# Reading a nanobody interface on a phage head-tail adapter

The starting design is a nanobody that lies across several strands and a loop of its target, a phage head-tail adapter protein from Bacillota.

Target sequence: MINDLLNQDCFIIKTVRDSYGDYIQGDPIHTDCRTSEKFENVKNKAGEEVVSSLRFWLPKDVDINEKNLTDTLIRYHDKDYSIISMQNRIDLMGETLFKVVYV

Starting nanobody: AVQLQASGGGFVQPGGSLRLSCAASGFTIPIEVMGWFRQAPGKEREFVSYILIPFGITYYEDSVKGRFTISRDNSKNTVYLQMNSLRAEDTATYYCAALTFDVLSPTHRDYWGQGTQVTVSS

In silico complex, binder last:
Amino acid sequence: MINDLLNQDCFIIKTVRDSYGDYIQGDPIHTDCRTSEKFENVKNKAGEEVVSSLRFWLPKDVDINEKNLTDTLIRYHDKDYSIISMQNRIDLMGETLFKVVYV
Amino acid sequence: AVQLQASGGGFVQPGGSLRLSCAASGFTIPIEVMGWFRQAPGKEREFVSYILIPFGITYYEDSVKGRFTISRDNSKNTVYLQMNSLRAEDTATYYCAALTFDVLSPTHRDYWGQGTQVTVSS
Repeated sequence: MINDLLNQDCFIIKTVRDSYGDYIQGDPIHTDCRTSEKFENVKNKAGEEVVSSLRFWLPKDVDINEKNLTDTLIRYHDKDYSIISMQNRIDLMGETLFKVVYV
Repeated sequence: AVQLQASGGGFVQPGGSLRLSCAASGFTIPIEVMGWFRQAPGKEREFVSYILIPFGITYYEDSVKGRFTISRDNSKNTVYLQMNSLRAEDTATYYCAALTFDVLSPTHRDYWGQGTQVTVSS
């Protein structure tokens, strides 16, 4: 099945506010993933071309979208990555299969 | 110019087999999904099968499961639809389709080939 392709582990980390109003990292949330270490030219939120180091394939239901990229980190092999961009990858029926994230 | 060239259609008796091919050319970014739709006269186009090109994972419409097999060649630019145990209701024009995803854009592009006719009749 499609989810069986996601045979690695990573964690999604959200920025949250503490009781003093400061932004801190929230608790990591485990998700299945698959990665490739291929350098790719991608566009960041400012429209600039930058080079990503990893591509993450993630389940379609993870809480990552164009509006929350700066509030979300991915932890993989004990390293935290900032997200450059994401895409919804669809099938021929128009249904989202994966989210793809570039870091 | 980007092209999807479908071939392999023909006339066959019920219970027979055909193998469709779809060859892609002119693509400057990788194709991520390829597959087949079909349309019989007077009916809406319906999904048949697709393959996720990088992974080789396949998906089939229920009425063709176990009879049709989609596969890709080693170059990943050609897909095949092996159609076995053909029935009269499989008669249709079969269309190849593909999706690309440009990493410099938030959107996808879809591409369609010319149809190839499959006729299953005694």

Residues are numbered sequentially along each chain, without an antibody numbering scheme. The target's Asp91, Leu92 and Met93 form a loop that rests against the nanobody's framework and its three binding loops, the CDRs. CDR2 also reaches target Leu5 and Trp57, while CDR3 runs along the strand from Gln87 to Ile90 and extends to Val42.

All structures and outcomes here are computed predictions, and none has been checked by experiment. Each mutant is compared with its parent, the best design up to that point.

## Around the target's Ile90 and Leu92

What happens when Ile57Val, Leu99Arg and Ser105Ala are combined? In the parent, Ile57 touches target Leu5, Leu99 lies against Ile90, Asp91 and Leu92, and the backbone of Ser105 hydrogen-bonds to Gln87. The modelled interface deteriorates, and the mutant has no reliable placement. A charged arginine beside hydrophobic residues is a plausible cause, though the three effects cannot be separated.

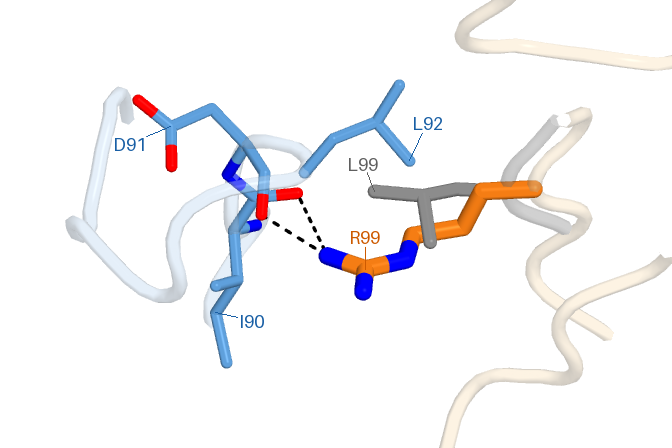
Leu99Arg beside target Ile90, Asp91 and Leu92, with the old side chain gray, the new one orange and the target blue. Throughout, dashed lines are the polar contacts of just the one model drawn; the text follows the consensus of the predictions, so the two can differ.

How does the trio Ala98His, Phe101Tyr and Leu104Asp fare? Ala98 grazes target Leu92, Phe101 covers Arg89 and Ile90, and Leu104 nestles among Asn41, Val42, Lys43 and Glu49. The set is predicted to be deleterious. His98 still only grazes Leu92, and Tyr101 keeps Arg89 while hydrogen-bonding to the Ile90 backbone, but Asp104 retains only Lys43. Lost packing at position 104 may be the cost, although that mutation is never tried alone.

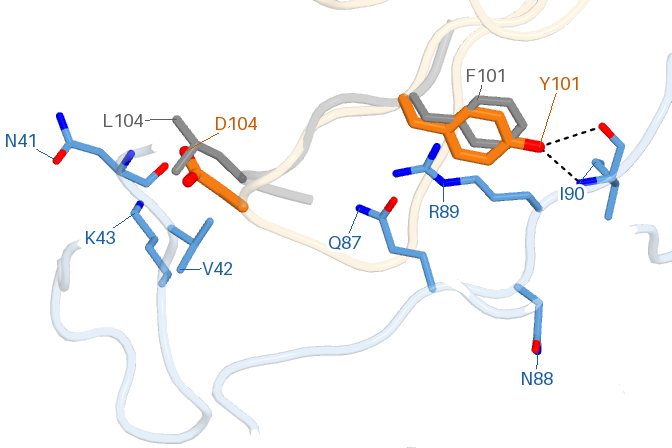
Leu104Asp and Phe101Tyr with target Asn41 to Lys43 and Gln87 to Ile90.

What does Val33Lys do in CDR1, where the valine rests on target Leu92? This mutant is predicted to bind far worse, and no convincing complex emerges. Lysine is long and charged, and probably fits poorly where a compact hydrophobic side chain meets the target's leucine.

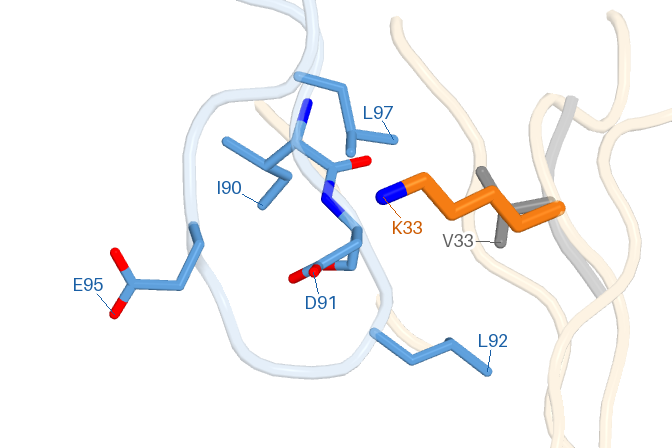
Val33Lys overlaid on the parent's pose, near target Asp91, Leu92, Glu95 and Leu97.

And Gly35Arg, at a nearby glycine that just brushes target Leu92? The modelled interface deteriorates sharply, leaving no dependable structure to inspect. Glycine has no side chain, so arginine likely fills space that the target's loop needs.

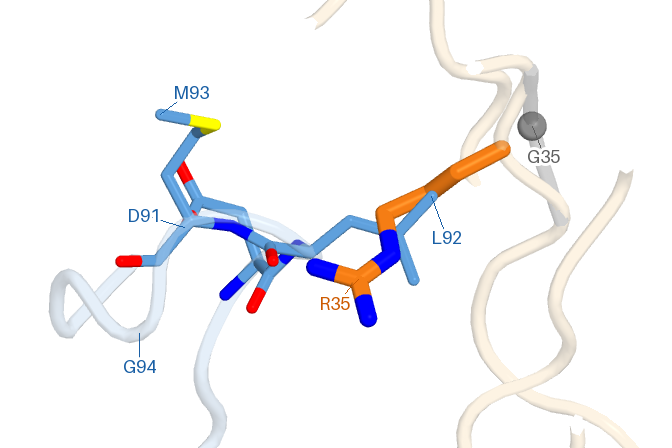
Gly35Arg overlaid on the parent's pose, beside target Asp91 to Gly94.

What follows from Phe101Arg, which replaces the CDR3 ring lying on target Arg89 and Ile90? It is predicted to be strongly deleterious, and the nanobody cannot be placed with confidence. Losing the aromatic surface and bringing a positive charge up to Arg89 could both contribute.

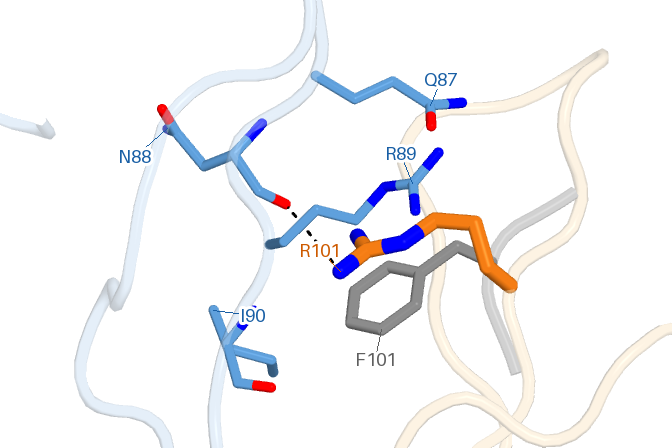
Phe101Arg alongside target Gln87, Asn88, Arg89 and Ile90.

How does Leu99Asn affect the binder's contact with target Ile90, Asp91 and Leu92? The change is predicted to be neutral, so the starting design remains the parent. Asn99 still touches Leu92 and hydrogen-bonds to the Ile90 backbone, which may offset the lost hydrophobic packing.

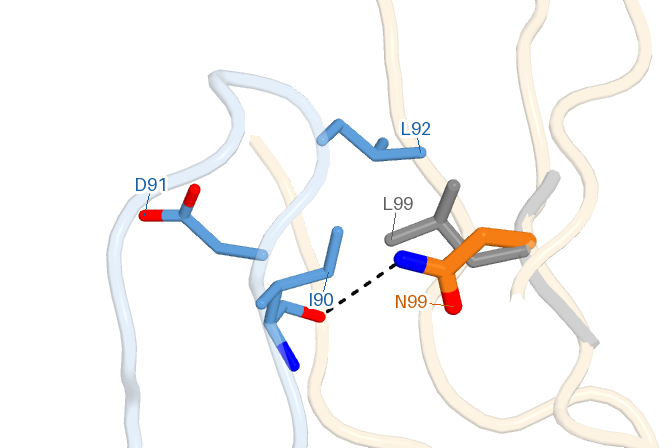
Leu99Asn with target Ile90, Asp91 and Leu92.

What about Asp110Leu, at a CDR3 residue with no steady hold on the target? The modelled interface improves, and this mutant becomes the parent. Leu110 makes only glancing contact with target Leu92, too little to explain the result. Removing a negative charge near that hydrophobic residue may help, as might an effect on the shape of CDR3.

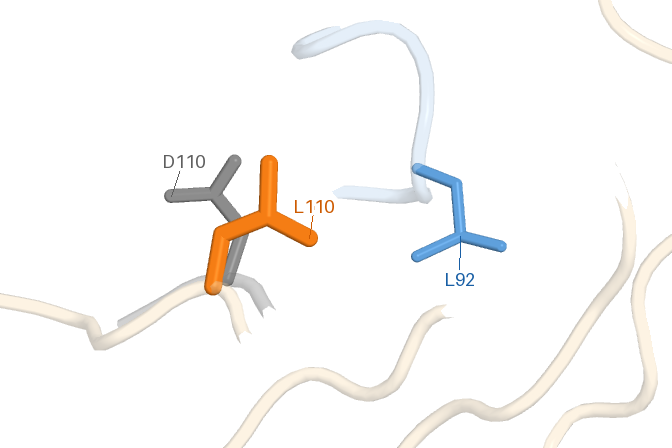
Asp110Leu near target Leu92.

## Where CDR1 and CDR2 meet the target

Does Ile57Ala matter, shortening the CDR2 side chain that leans on Leu5 in a target helix? The mutant is predicted to bind better, and Ala57 is carried forward. The alanine still reaches Leu5, while binder Glu32 gains a salt bridge to target Arg55 and binder Tyr50 picks up Met93. These gains elsewhere suggest that a smaller residue lets the nanobody settle a little differently.

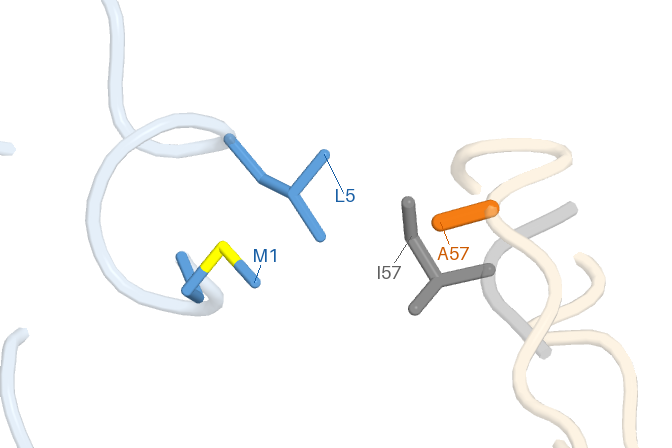
Ile57Ala beside target Met1 and Leu5.

What comes of making Glu32Arg, Gly35Arg and Tyr59Ala together? In this parent, Glu32 pairs with target Arg55 and Arg89, Gly35 skims Leu92, and Tyr59 touches Ile2. Predicted binding is far worse, with no trustworthy pose. Gly35Arg was already very damaging alone and may be enough to explain this. Reversing a charge that faces arginines could add to the harm, and the effect of Tyr59Ala is unknown.

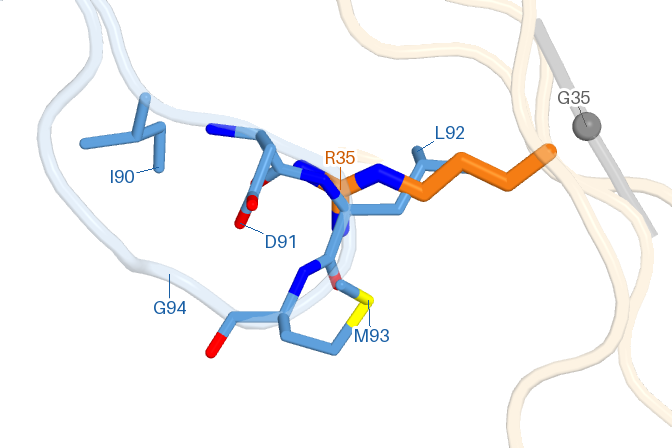
Gly35Arg superimposed on the parent's pose, with target Ile90 to Gly94.

How do Val33Ile, Tyr50Asn and Pro54Glu behave as a set? Val33 sits on target Leu92, Tyr50 spans Asp91 to Met93, and Pro54 meets Trp57. Together they are predicted to be beneficial, and all three pass into the parent. Ile33 reaches Asp91 as well as Leu92, Asn50 keeps only Leu92, and Glu54 adds a hydrogen bond to Ser36 while staying against Trp57.

The surroundings adjust too. Binder Phe101 and Pro106 gain contact with target Gln87, and Phe37 with Met93, while Glu32 loses Arg55, Leu52 loses Phe98 and Ala97 loses Leu92. Fuller packing at position 33 or the new hydrogen bond could be responsible, but no single mutation can take the credit.

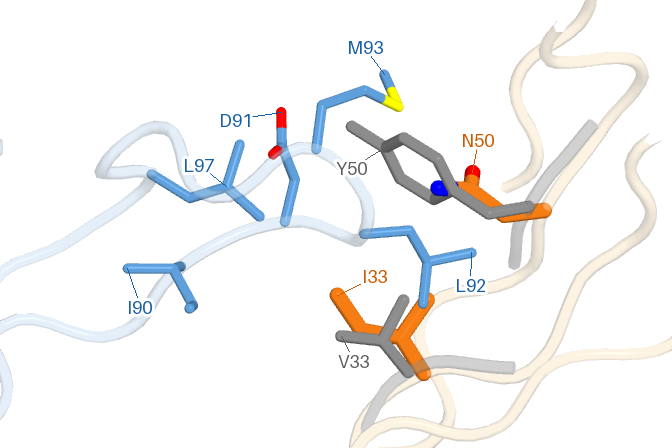
Tyr50Asn and Val33Ile around target Ile90 to Met93 and Leu97.

Does side-chain branching count in Ile33Leu, where the isoleucine contacts target Asp91 and Leu92? Predicted binding is about the same, and Ile33 stays. Leucine holds the same partners. Nearby, target Trp57 trades binder Glu54 for Glu32, Glu54 pairs with target Arg55, and binder Phe55 loses Phe98. Either aliphatic shape seems to suit this spot.

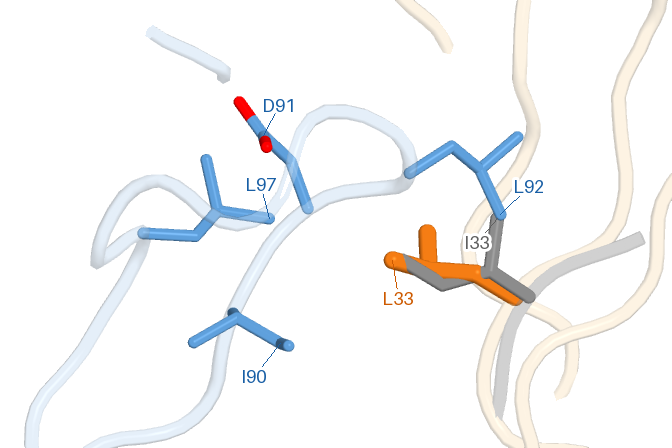
Ile33Leu against target Ile90, Asp91, Leu92 and Leu97.

What if Glu54Trp replaces the glutamate that hydrogen-bonds to target Ser36 and touches Trp57? The modelled interface holds level, so the parent keeps Glu54. The tryptophan lies against Arg34, Ser36 and Trp57, and its broader packing may make up for the missing hydrogen bond.

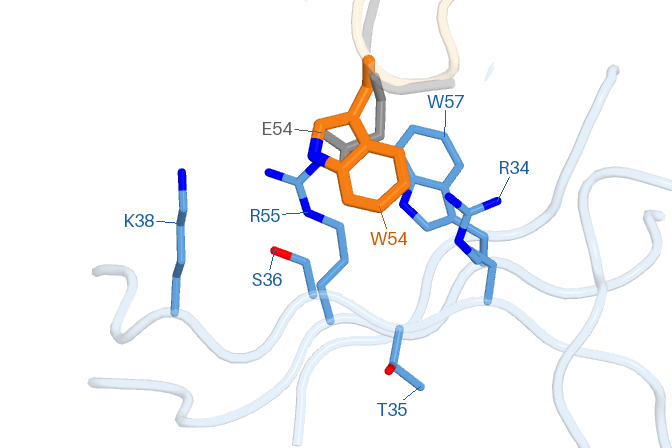
Glu54Trp among target Arg34, Ser36, Arg55 and Trp57.

How does Glu32Tyr play out, given the glutamate's salt bridge to target Arg89? It is predicted to be deleterious. Tyr32 rests on Arg89 and hydrogen-bonds to the Ile90 backbone. Binder His108 also gains a bond to that backbone, Glu54 pairs with target Arg55 and Leu99 reaches Asp91, while Pro106 leaves Gln87. The charge pair with Arg89 appears to be worth more than these new contacts.

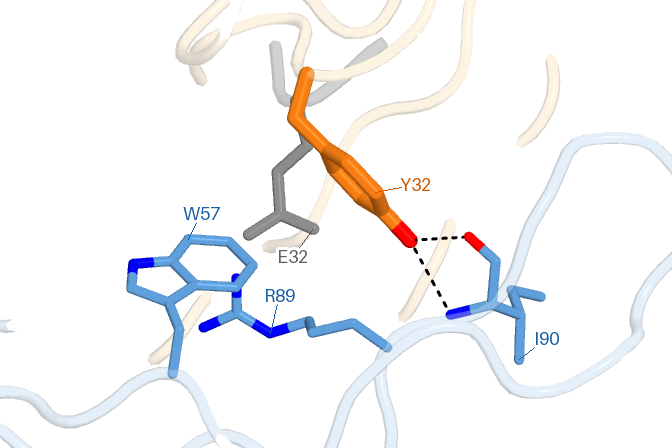
Glu32Tyr with target Trp57, Arg89 and Ile90.

What does Ile33Lys do in this parent, whose isoleucine lies against target Asp91 and Leu92? The mutant is predicted to bind far worse. It adopts a different pose, in which Lys33 forms a salt bridge with target Glu37, touches Phe39 and hydrogen-bonds to the backbones of Glu37 and Ser53. As with Val33Lys, the likely lesson is that the site beside Leu92 accommodates lysine poorly, however attractive its contacts elsewhere look.

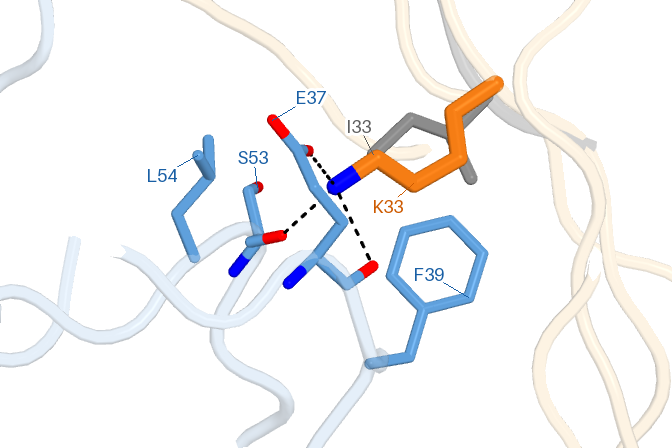
Ile33Lys with target Glu37, Phe39, Ser53 and Leu54.

What is the effect of Phe55Lys, at a ring surrounded by target Leu5, Arg34, Trp57 and Phe98? The modelled interface deteriorates severely, and no credible arrangement is found. This largely hydrophobic patch probably favors a broad nonpolar side chain, and lysine would also bring a like charge close to Arg34.

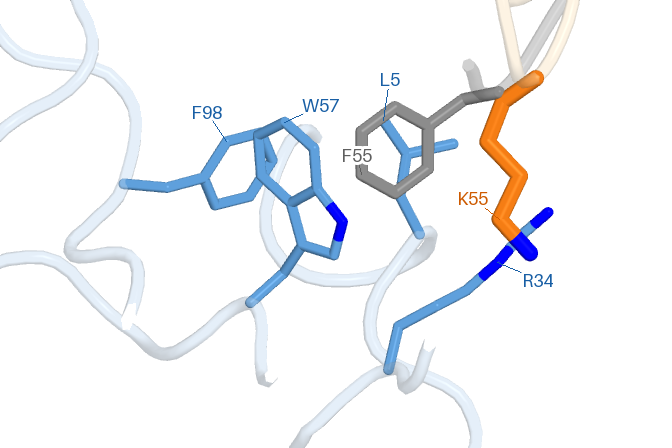
Phe55Lys overlaid on the parent's pose, among target Leu5, Arg34, Trp57 and Phe98.

## CDR3 along the target's Asn88

How does His108Leu fare, where the histidine hydrogen-bonds to the backbone of target Asn88 and lies against Arg89 and Ile90? The swap is predicted to be highly deleterious, leaving the pose uncertain. Leucine's side chain can make no hydrogen bond and lacks the flat ring, so either loss may matter.

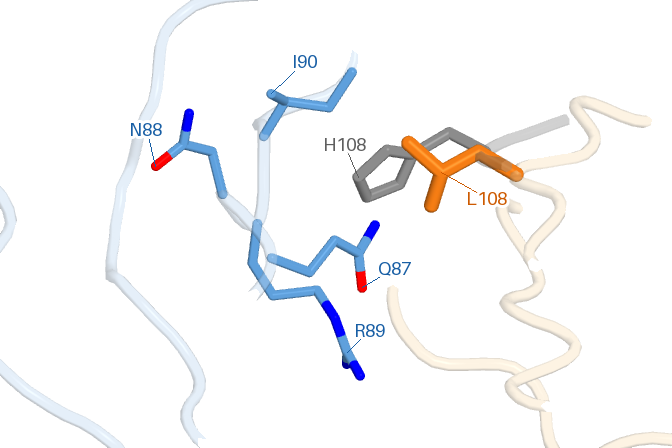
His108Leu beside target Gln87, Asn88, Arg89 and Ile90.

## The interface as a whole

The best design carries Val33Ile, Tyr50Asn, Pro54Glu, Ile57Ala and Asp110Leu. It is predicted to bind far better than the starting nanobody, and its interface is modelled with confidence.

Its sequence: AVQLQASGGGFVQPGGSLRLSCAASGFTIPIEIMGWFRQAPGKEREFVSNILIEFGATYYEDSVKGRFTISRDNSKNTVYLQMNSLRAEDTATYYCAALTFDVLSPTHRLYWGQGTQVTVSS

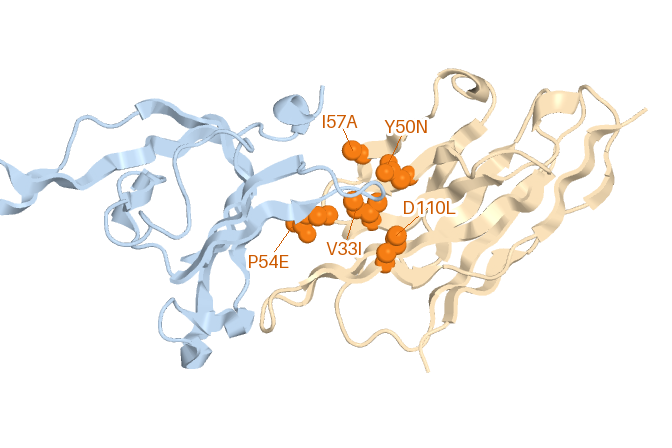
The final complex, with the target pale blue, the binder pale orange and side chains that differ from the start as orange spheres.

For this target, the predictions favor a mostly hydrophobic cradle for its Leu92 and Met93. On the binder, that means an aliphatic residue at 33, glycine left at 35, and the framework rings Phe37 and Phe47, which make contact but are never varied. Leucine is preferred to aspartate at 110. On the CDR2 side, the models favor phenylalanine at 55 for the target's Trp57 patch and a small alanine at 57 against Leu5.

Along the target's Gln87 to Ile90 strand, the predictions favor glutamate at binder position 32 to pair with Arg89, phenylalanine at 101 and a hydrogen-bonding histidine at 108. Keeping Leu104 against target Val42 also looks prudent, on weaker evidence. There is more freedom at 54, which takes glutamate or tryptophan, and at 99, which takes leucine or asparagine. The clearest things to avoid in these models are long, positively charged side chains at 33, 35, 55 and 101, and giving up the polar interactions at 32 and 108 for more hydrophobic bulk.